# Reading a nanobody's interface with a bacterial cytochrome c

The target is a bacterial class I cytochrome c, or possibly one domain of it.

Target sequence: MKKHLLLILLLSLLGGQAFAEPKHGTAESWTPVRLHAALAAMPEGDVERGAQLHAALFCASCHGERGESLSRHWPALSGQRAPYTYKMMLDYRDGLRHEDARAEMMVVLARMMTEQDMADVAAFYAAQPLPGSAPLKKGHPVNDLVRRGDPQRLITPCASCHGVEGQGGRNETPSLAGQRPEYLVRTLKAFRDNTRHNDVHQGMAQFAWDLTDEEIRALADYYTR

Starting nanobody, numbered sequentially rather than by an antibody scheme: QVQLVESGGGSAQPGGSLRLSCAVSGSNFIVGAAGWFRQAPGKQRELVARILSIDDSTNYADSVKGRFTISRDNGWNTVYLQSNSLKPEDSAVYYCNVFYLDLETGLPGSYWGQGTQVTVSS

A model of the two together, with the target as the first chain:
Amino acid sequence: MKKHLLLILLLSLLGGQAFAEPKHGTAESWTPVRLHAALAAMPEGDVERGAQLHAALFCASCHGERGESLSRHWPALSGQRAPYTYKMMLDYRDGLRHEDARAEMMVVLARMMTEQDMADVAAFYAAQPLPGSAPLKKGHPVNDLVRRGDPQRLITPCASCHGVEGQGGRNETPSLAGQRPEYLVRTLKAFRDNTRHNDVHQGMAQFAWDLTDEEIRALADYYTR
Amino acid sequence: QVQLVESGGGSAQPGGSLRLSCAVSGSNFIVGAAGWFRQAPGKQRELVARILSIDDSTNYADSVKGRFTISRDNGWNTVYLQSNSLKPEDSAVYYCNVFYLDLETGLPGSYWGQGTQVTVSS
């Protein structure tokens, strides 16, 4: 192990600048320090220009006129936290998020957008109301998983980051309230099988690792109703 | 239904100029953005310049800023890249990409041209 690691490191140092980049661009994985710096550098968003970009770049055709989504397959963006939206656009542009064909469409778009463009659309979506959702049902099958996690499987309570109602947290911790259920199922599966790995230090991948398909569907039902 | 044809590539001396053209044709679509990308052998395709339909705002890669200019005609029938003060590092296949709305399906799409080779003598 050490000899192969040292050889790889030496070859990378000797020829790293001369070798071609991978096709998707392998930007550095996020660390908390790098993410904090990137979000601190986020331009001030212009909501009016964000609305114009949303229309002119045809975001509305999939995500709805205000980001409320037109189908179960496209994520709702309305009311989403601006730092989360901005980070996702950077991740698409920089090749950190490309887990399926839908993500690849976002990669193409993100590569044509400046950081100011990204901040503007993020501000536009953050200014929209959150998607409507039904009150949480008592006795939902994953209520304990959400509130208490599962220490036996080392699953952290979902609510400790996303809130009991899915209102979201700081920075890259998105709102889940009223999100499309098929999108949430697809995303949790992508974290679980590591086809989506733009999370800081694999935080969501770790928590999704031991989730069953039934639990993933039930979590989507819990948060998106 | 959208078709793109790049042209204007070829050989140039260092310090020379080339004007790349992207002919956009087809019916029942609206352009939202256009970009010129390039791909050198063994490298990823990278953005060189893009222009938005909303306000004709432009953006350039740092490596070409001040030397290259993206523009379009009034109808979005042609997107240009005026490439001045060429350097050997500018040698690549240049691709036009158009981000558009298909008016028949109501869905956005992205279309790549076939590419045009630019070779700058070393």

Every structure and binding effect here is a computed estimate, and none has been measured.

## 1. Positions 52, 100 and 108

The starting nanobody is our first reference. True or false: substituting L to E at position 52, Y to V at position 100 and P to N at position 108 makes it bind less tightly?

True, predicted binding is far weaker. In the reference, CDR3's P108 rests on target C62 and Y100 grazes target F58, while CDR2's L52 lies near target R49, L53, L57 and D117. The variant has no reliable pose. A charge near those leucines could be costly, as could losing proline's rigidity, but the effects cannot be separated.

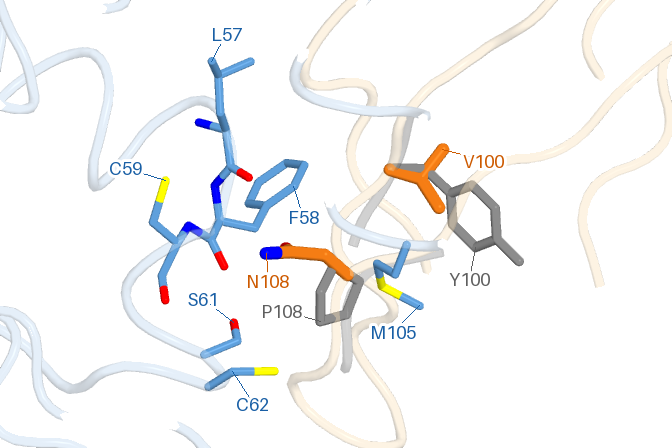
P to N at position 108 and Y to V at position 100, overlaid on the reference pose near target F58, S61 and C62, with old side chains gray, new ones orange and target residues blue. Only one of the repeated predictions is pictured each time, with dashes for its possible hydrogen bonds; the discussion ignores those that don't recur across predictions.

## 2. Positions 32, 50 and 53

Do G to P at position 32, R to K at position 50 and S to L at position 53 add up to a gain, a loss or no change?

A large predicted loss, with no dependable placement. CDR2's R50 normally forms a salt bridge with target D117, lies against target M112 and hydrogen-bonds to its backbone. Lysine keeps the charge but may not manage all these jobs. Binder G32 and S53, both close to target A56, also grow bulkier.

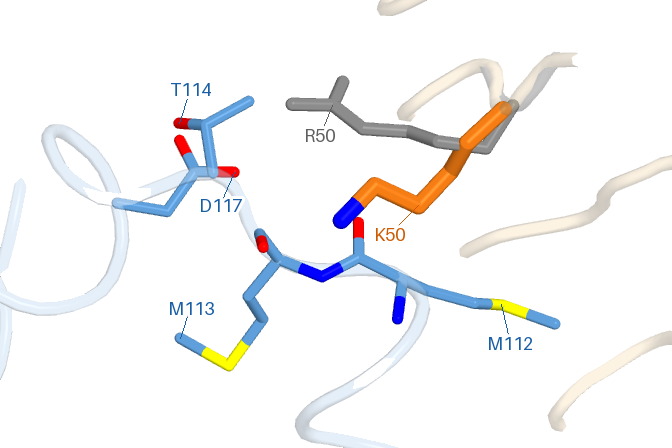
R to K at position 50, overlaid on the reference pose beside target M112 and D117.

## 3. Position 31

How would binding shift with V to I at position 31?

It would likely weaken. Either side chain at this CDR1 position only brushes target F58, so the added carbon finds no new packing. Elsewhere, binder R50 stops resting on target M112, suggesting an indirect cost.

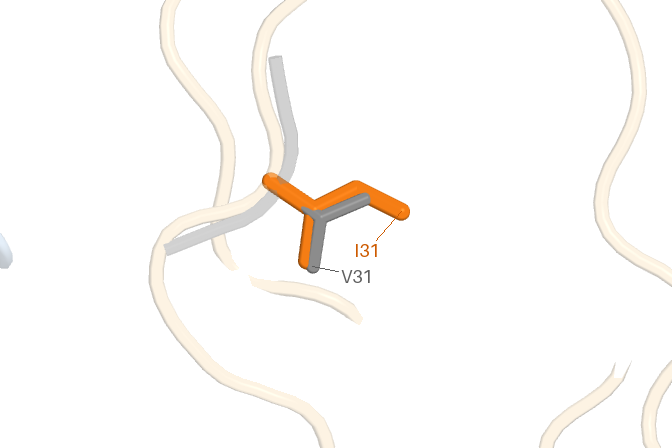
V to I at position 31, with the old binder overlaid on the new pose and no target residue close enough to draw.

## 4. Position 100

What does Y to F at position 100 do to recognition of the target?

Predicted recognition improves, and this variant becomes the reference. Removing the hydroxyl leaves a less polar CDR3 ring, still only skimming target F58, and binder R45 loses its backbone hydrogen bond to target R111. The contacts do not explain the gain.

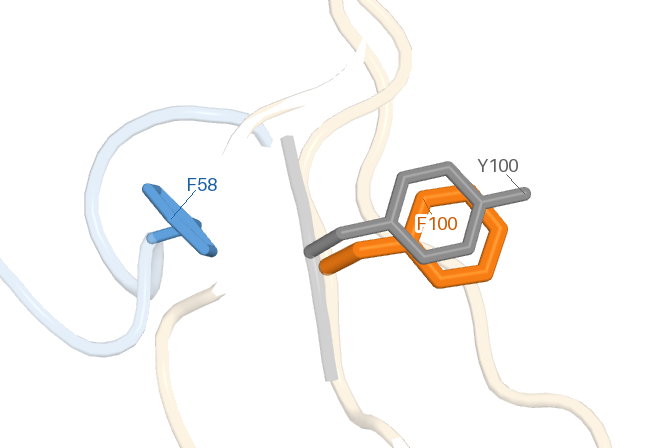
Y to F at position 100, near target F58.

## 5. Positions 50, 54 and 110

Is it true that R to E at position 50, I to V at position 54 and S to V at position 110 loosen binding?

Yes, greatly, the prediction says, and no convincing pose remains. Binder R50 lies near the like-charged target R49, but it pairs with target D117, which glutamate would probably repel. The other substitutions may contribute, since binder I54 covers target L53 and A56, and binder S110 meets target V108.

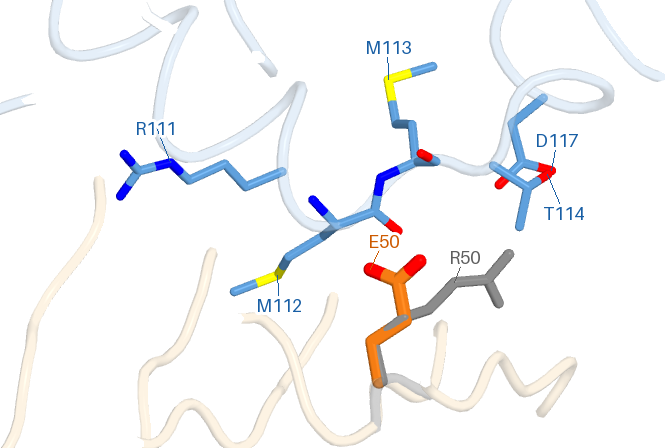
R to E at position 50, overlaid on the reference pose near target R111, M112 and D117.

## 6. Positions 30, 52 and 57

Where would you place I to V at position 30, L to I at position 52 and S to A at position 57: gain, loss or neutral?

The prediction is a loss. Binder V30 still sits on target F58, and A57 stays at the edge of target R49, as serine does. Binder I52 remains near target R49 and L53 but gives up leucine's light contact with L57 and D117. A looser fit is plausible, though no one substitution can be blamed.

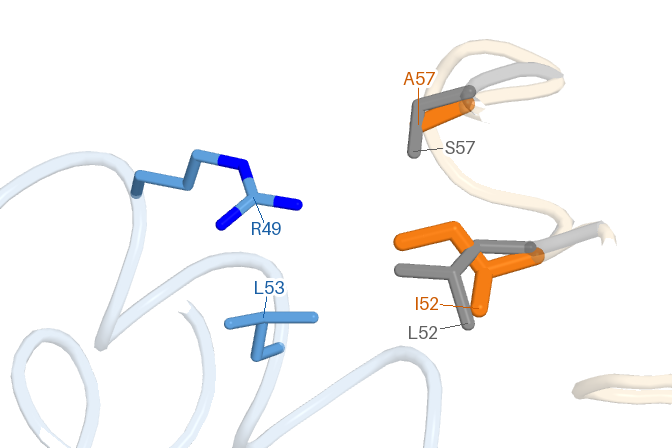
L to I at position 52 and S to A at position 57 near target R49 and L53, with the old binder overlaid on the new pose.

## 7. Positions 57, 97 and 101

Which way would binding move with S to F at position 57, N to V at position 97 and L to W at position 101?

It would probably weaken sharply, despite new contacts. Binder F57 now leans on target R49, V97 keeps the contact with target M112, and W101 extends from target F58 to S61. Binder F99 and P108 also reach target L57 and M105, respectively.

However, binder R50 loses its hydrogen bond to M112, I54 leaves target L53, and R45 approaches the like-charged target R111. The added packing seems not to repay these disruptions.

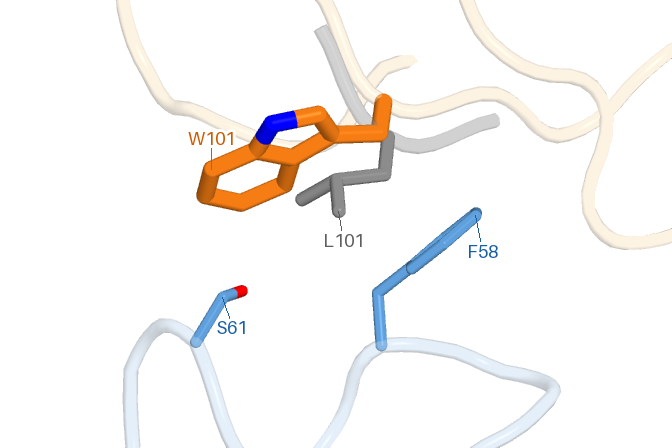
L to W at position 101, beside target F58 and S61.

## 8. Positions 34, 59 and 106

How well is the target recognised after A to M at position 34, N to L at position 59 and G to F at position 106?

Far less well, in the model, which finds no trustworthy pose. In the reference, binder A34 borders target M112, N59 rests on target T114, and G106 just reaches target S61. The larger, greasier replacements may crowd these sites.

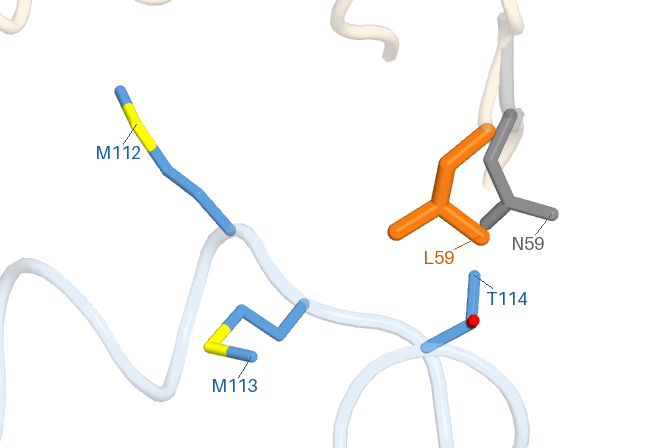
N to L at position 59, near target M112, M113 and T114.

## 9. Position 52

True or false: L to R at position 52 gives less tight binding than the reference?

True, and the predicted drop is large, leaving no credible pose. Leucine only lightly touches target R49, L53, L57 and D117, yet this substitution alone is enough. Arginine might pair with D117, but it also brings a long, charged chain toward two leucines and another arginine. Together with the glutamate and isoleucine variants, this suggests a site sensitive to both shape and charge.

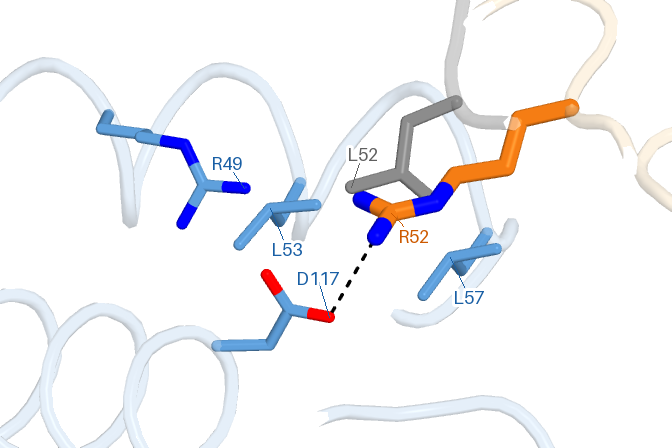
L to R at position 52, among target R49, L53, L57 and D117.

## 10. Positions 53, 99 and 107

Would you call S to D at position 53, F to T at position 99 and L to T at position 107 helpful, harmful or neutral?

Very harmful to predicted binding. CDR3's F99 spans target F58 and L109, whereas threonine meets L57 and F58 in a shifted pose. Binder positions 53 and 107 lose their faint contacts with target A56 and S61. Binder P108 reaches F58, but I54 slips off target L53. Losing an aromatic ring from this hydrophobic patch is one likely cause.

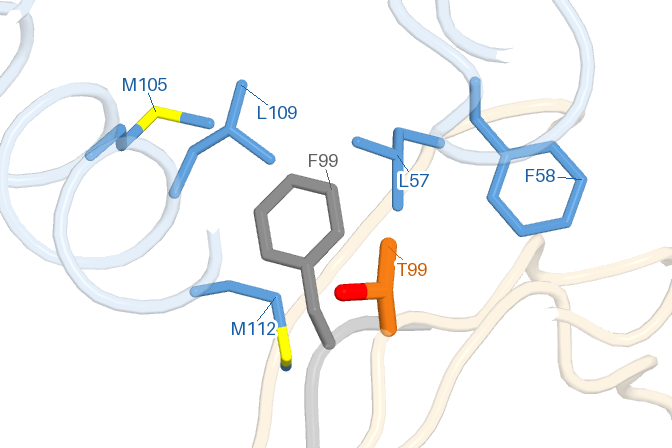
F to T at position 99, near target L57, F58 and L109.

## 11. Positions 34, 50 and 108

What would happen to binding with A to V at position 34, R to I at position 50 and P to T at position 108?

It would likely fall steeply, and the binder cannot be placed with confidence. Isoleucine can reproduce neither R50's salt bridge to target D117 nor a side-chain hydrogen bond to target M112. Valine also adds bulk beside M112, and threonine replaces the ring resting on target C62, so the blame may be shared.

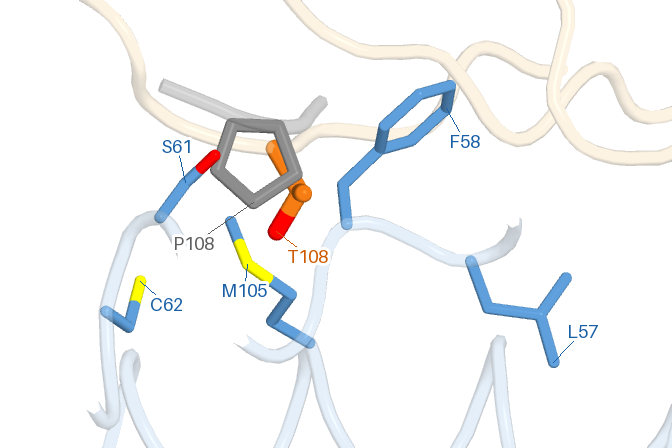
P to T at position 108, overlaid on the reference pose near target F58, C62 and M105.

## 12. Position 32

Can you work out how G to V at position 32 affects recognition?

Predicted recognition suffers badly, with no reliable pose. This CDR1 glycine lies just against target A56, L57 and F58. There may be no room for a side chain, or the loop may need glycine's backbone freedom. Either reading also fits the proline variant in step 2.

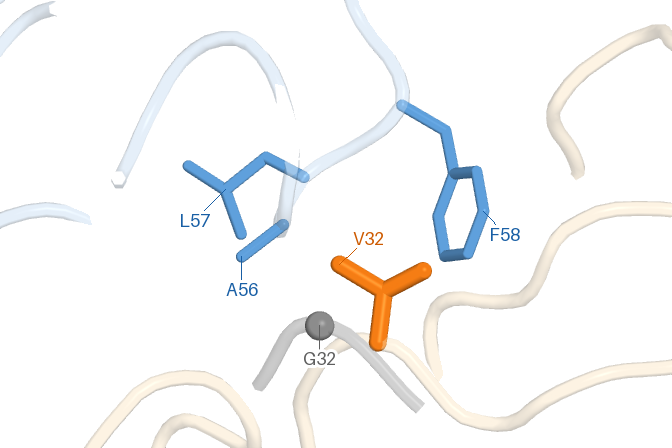
G to V at position 32, beside target A56, L57 and F58.

## 13. Position 102

Is it true or false that D to N at position 102 weakens binding?

False, predicted binding is roughly equal, and the reference stays. Neither residue at this CDR3 position holds a lasting contact with the target, so the charge seems to matter little. Binder S110 leaves target V108 at no evident cost.

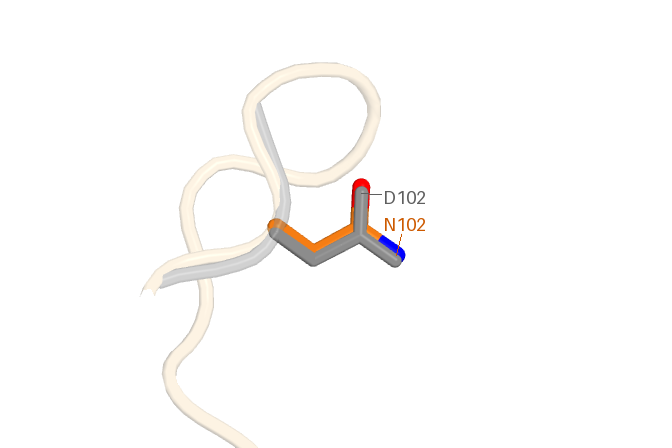
D to N at position 102, with no target residue close enough to draw.

## 14. Positions 57, 102 and 107

Are S to D at position 57, D to N at position 102 and L to F at position 107 a gain, a loss or neutral together?

A predicted gain, and all three enter the new reference. Where serine only grazes target R49, binder D57 forms a salt bridge. Where leucine skims target S61, binder F107 settles on target C62. Binder R45 regains its backbone hydrogen bond to target R111, although I54 leaves target A56 and S110 leaves target V108.

N102 still makes no lasting contact and is neutral alone, so positions 57 and 107 probably supply the benefit, in unknown shares.

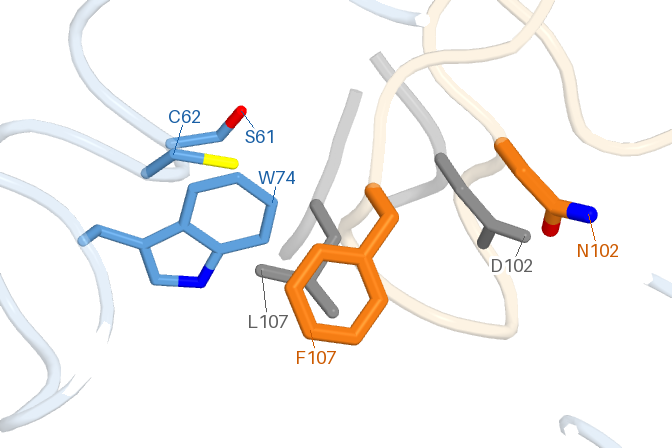
L to F at position 107 and D to N at position 102, shown with target S61, C62 and W74.

## 15. Positions 35, 52 and 106

How would binding respond to G to D at position 35, L to W at position 52 and G to D at position 106?

It would probably weaken greatly, and no dependable pose emerges. Binder G35 borders target M112 and G106 borders target S61, so aspartates add charge and bulk where there is no side chain at present. Tryptophan may also overfill L52's place near target L53 and L57.

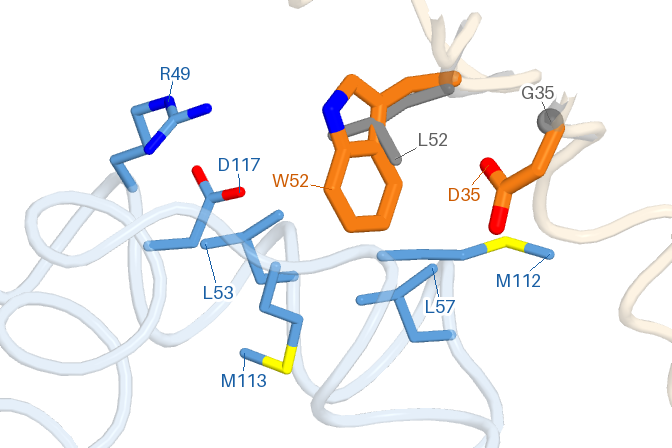
L to W at position 52 and G to D at position 35, overlaid on the reference pose near target L53, L57, M112 and D117.

## What the predictions favor

The best design comes from step 14: QVQLVESGGGSAQPGGSLRLSCAVSGSNFIVGAAGWFRQAPGKQRELVARILSIDDDTNYADSVKGRFTISRDNGWNTVYLQSNSLKPEDSAVYYCNVFFLNLETGFPGSYWGQGTQVTVSS

It carries Y to F at position 100, S to D at position 57, D to N at position 102 and L to F at position 107. Its predicted binding is far better than the start's, though the modelled interface is only moderately certain.

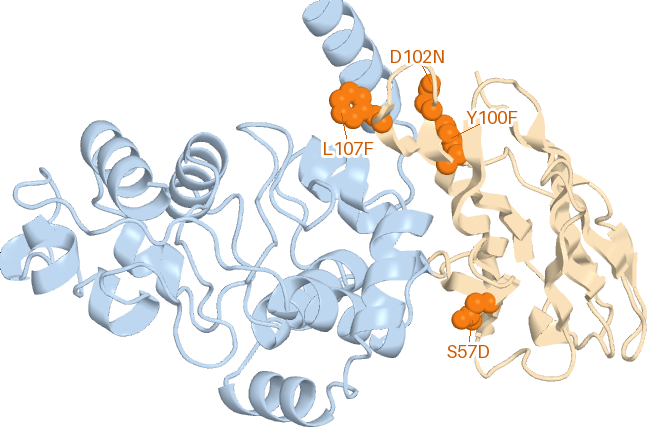
The final complex, with the target pale blue, the binder pale orange and side chains that differ from the start as orange spheres.

The predictions favor hydrophobic cover for target F58, supplied by binder I30, F99, L101 and P108, with F99 also reaching target L109. Target M112 is held by binder F37, R50 and N97. Nearby, binder F107 rests on target C62, and phenylalanine is preferred to tyrosine at position 100.

They also favor matched charges, with binder R50 facing target D117 and binder D57 facing target R49. Every variant replacing R50 fares far worse, although each carries other substitutions too.

The clearest things to avoid are valine at binder position 32 and arginine at 52, each very costly alone, and even isoleucine at 31 hurts. Keeping G32 and L52, and small residues at 34, 35 and 106, looks safest, since a residue that hardly contacts this target may still have little freedom to change.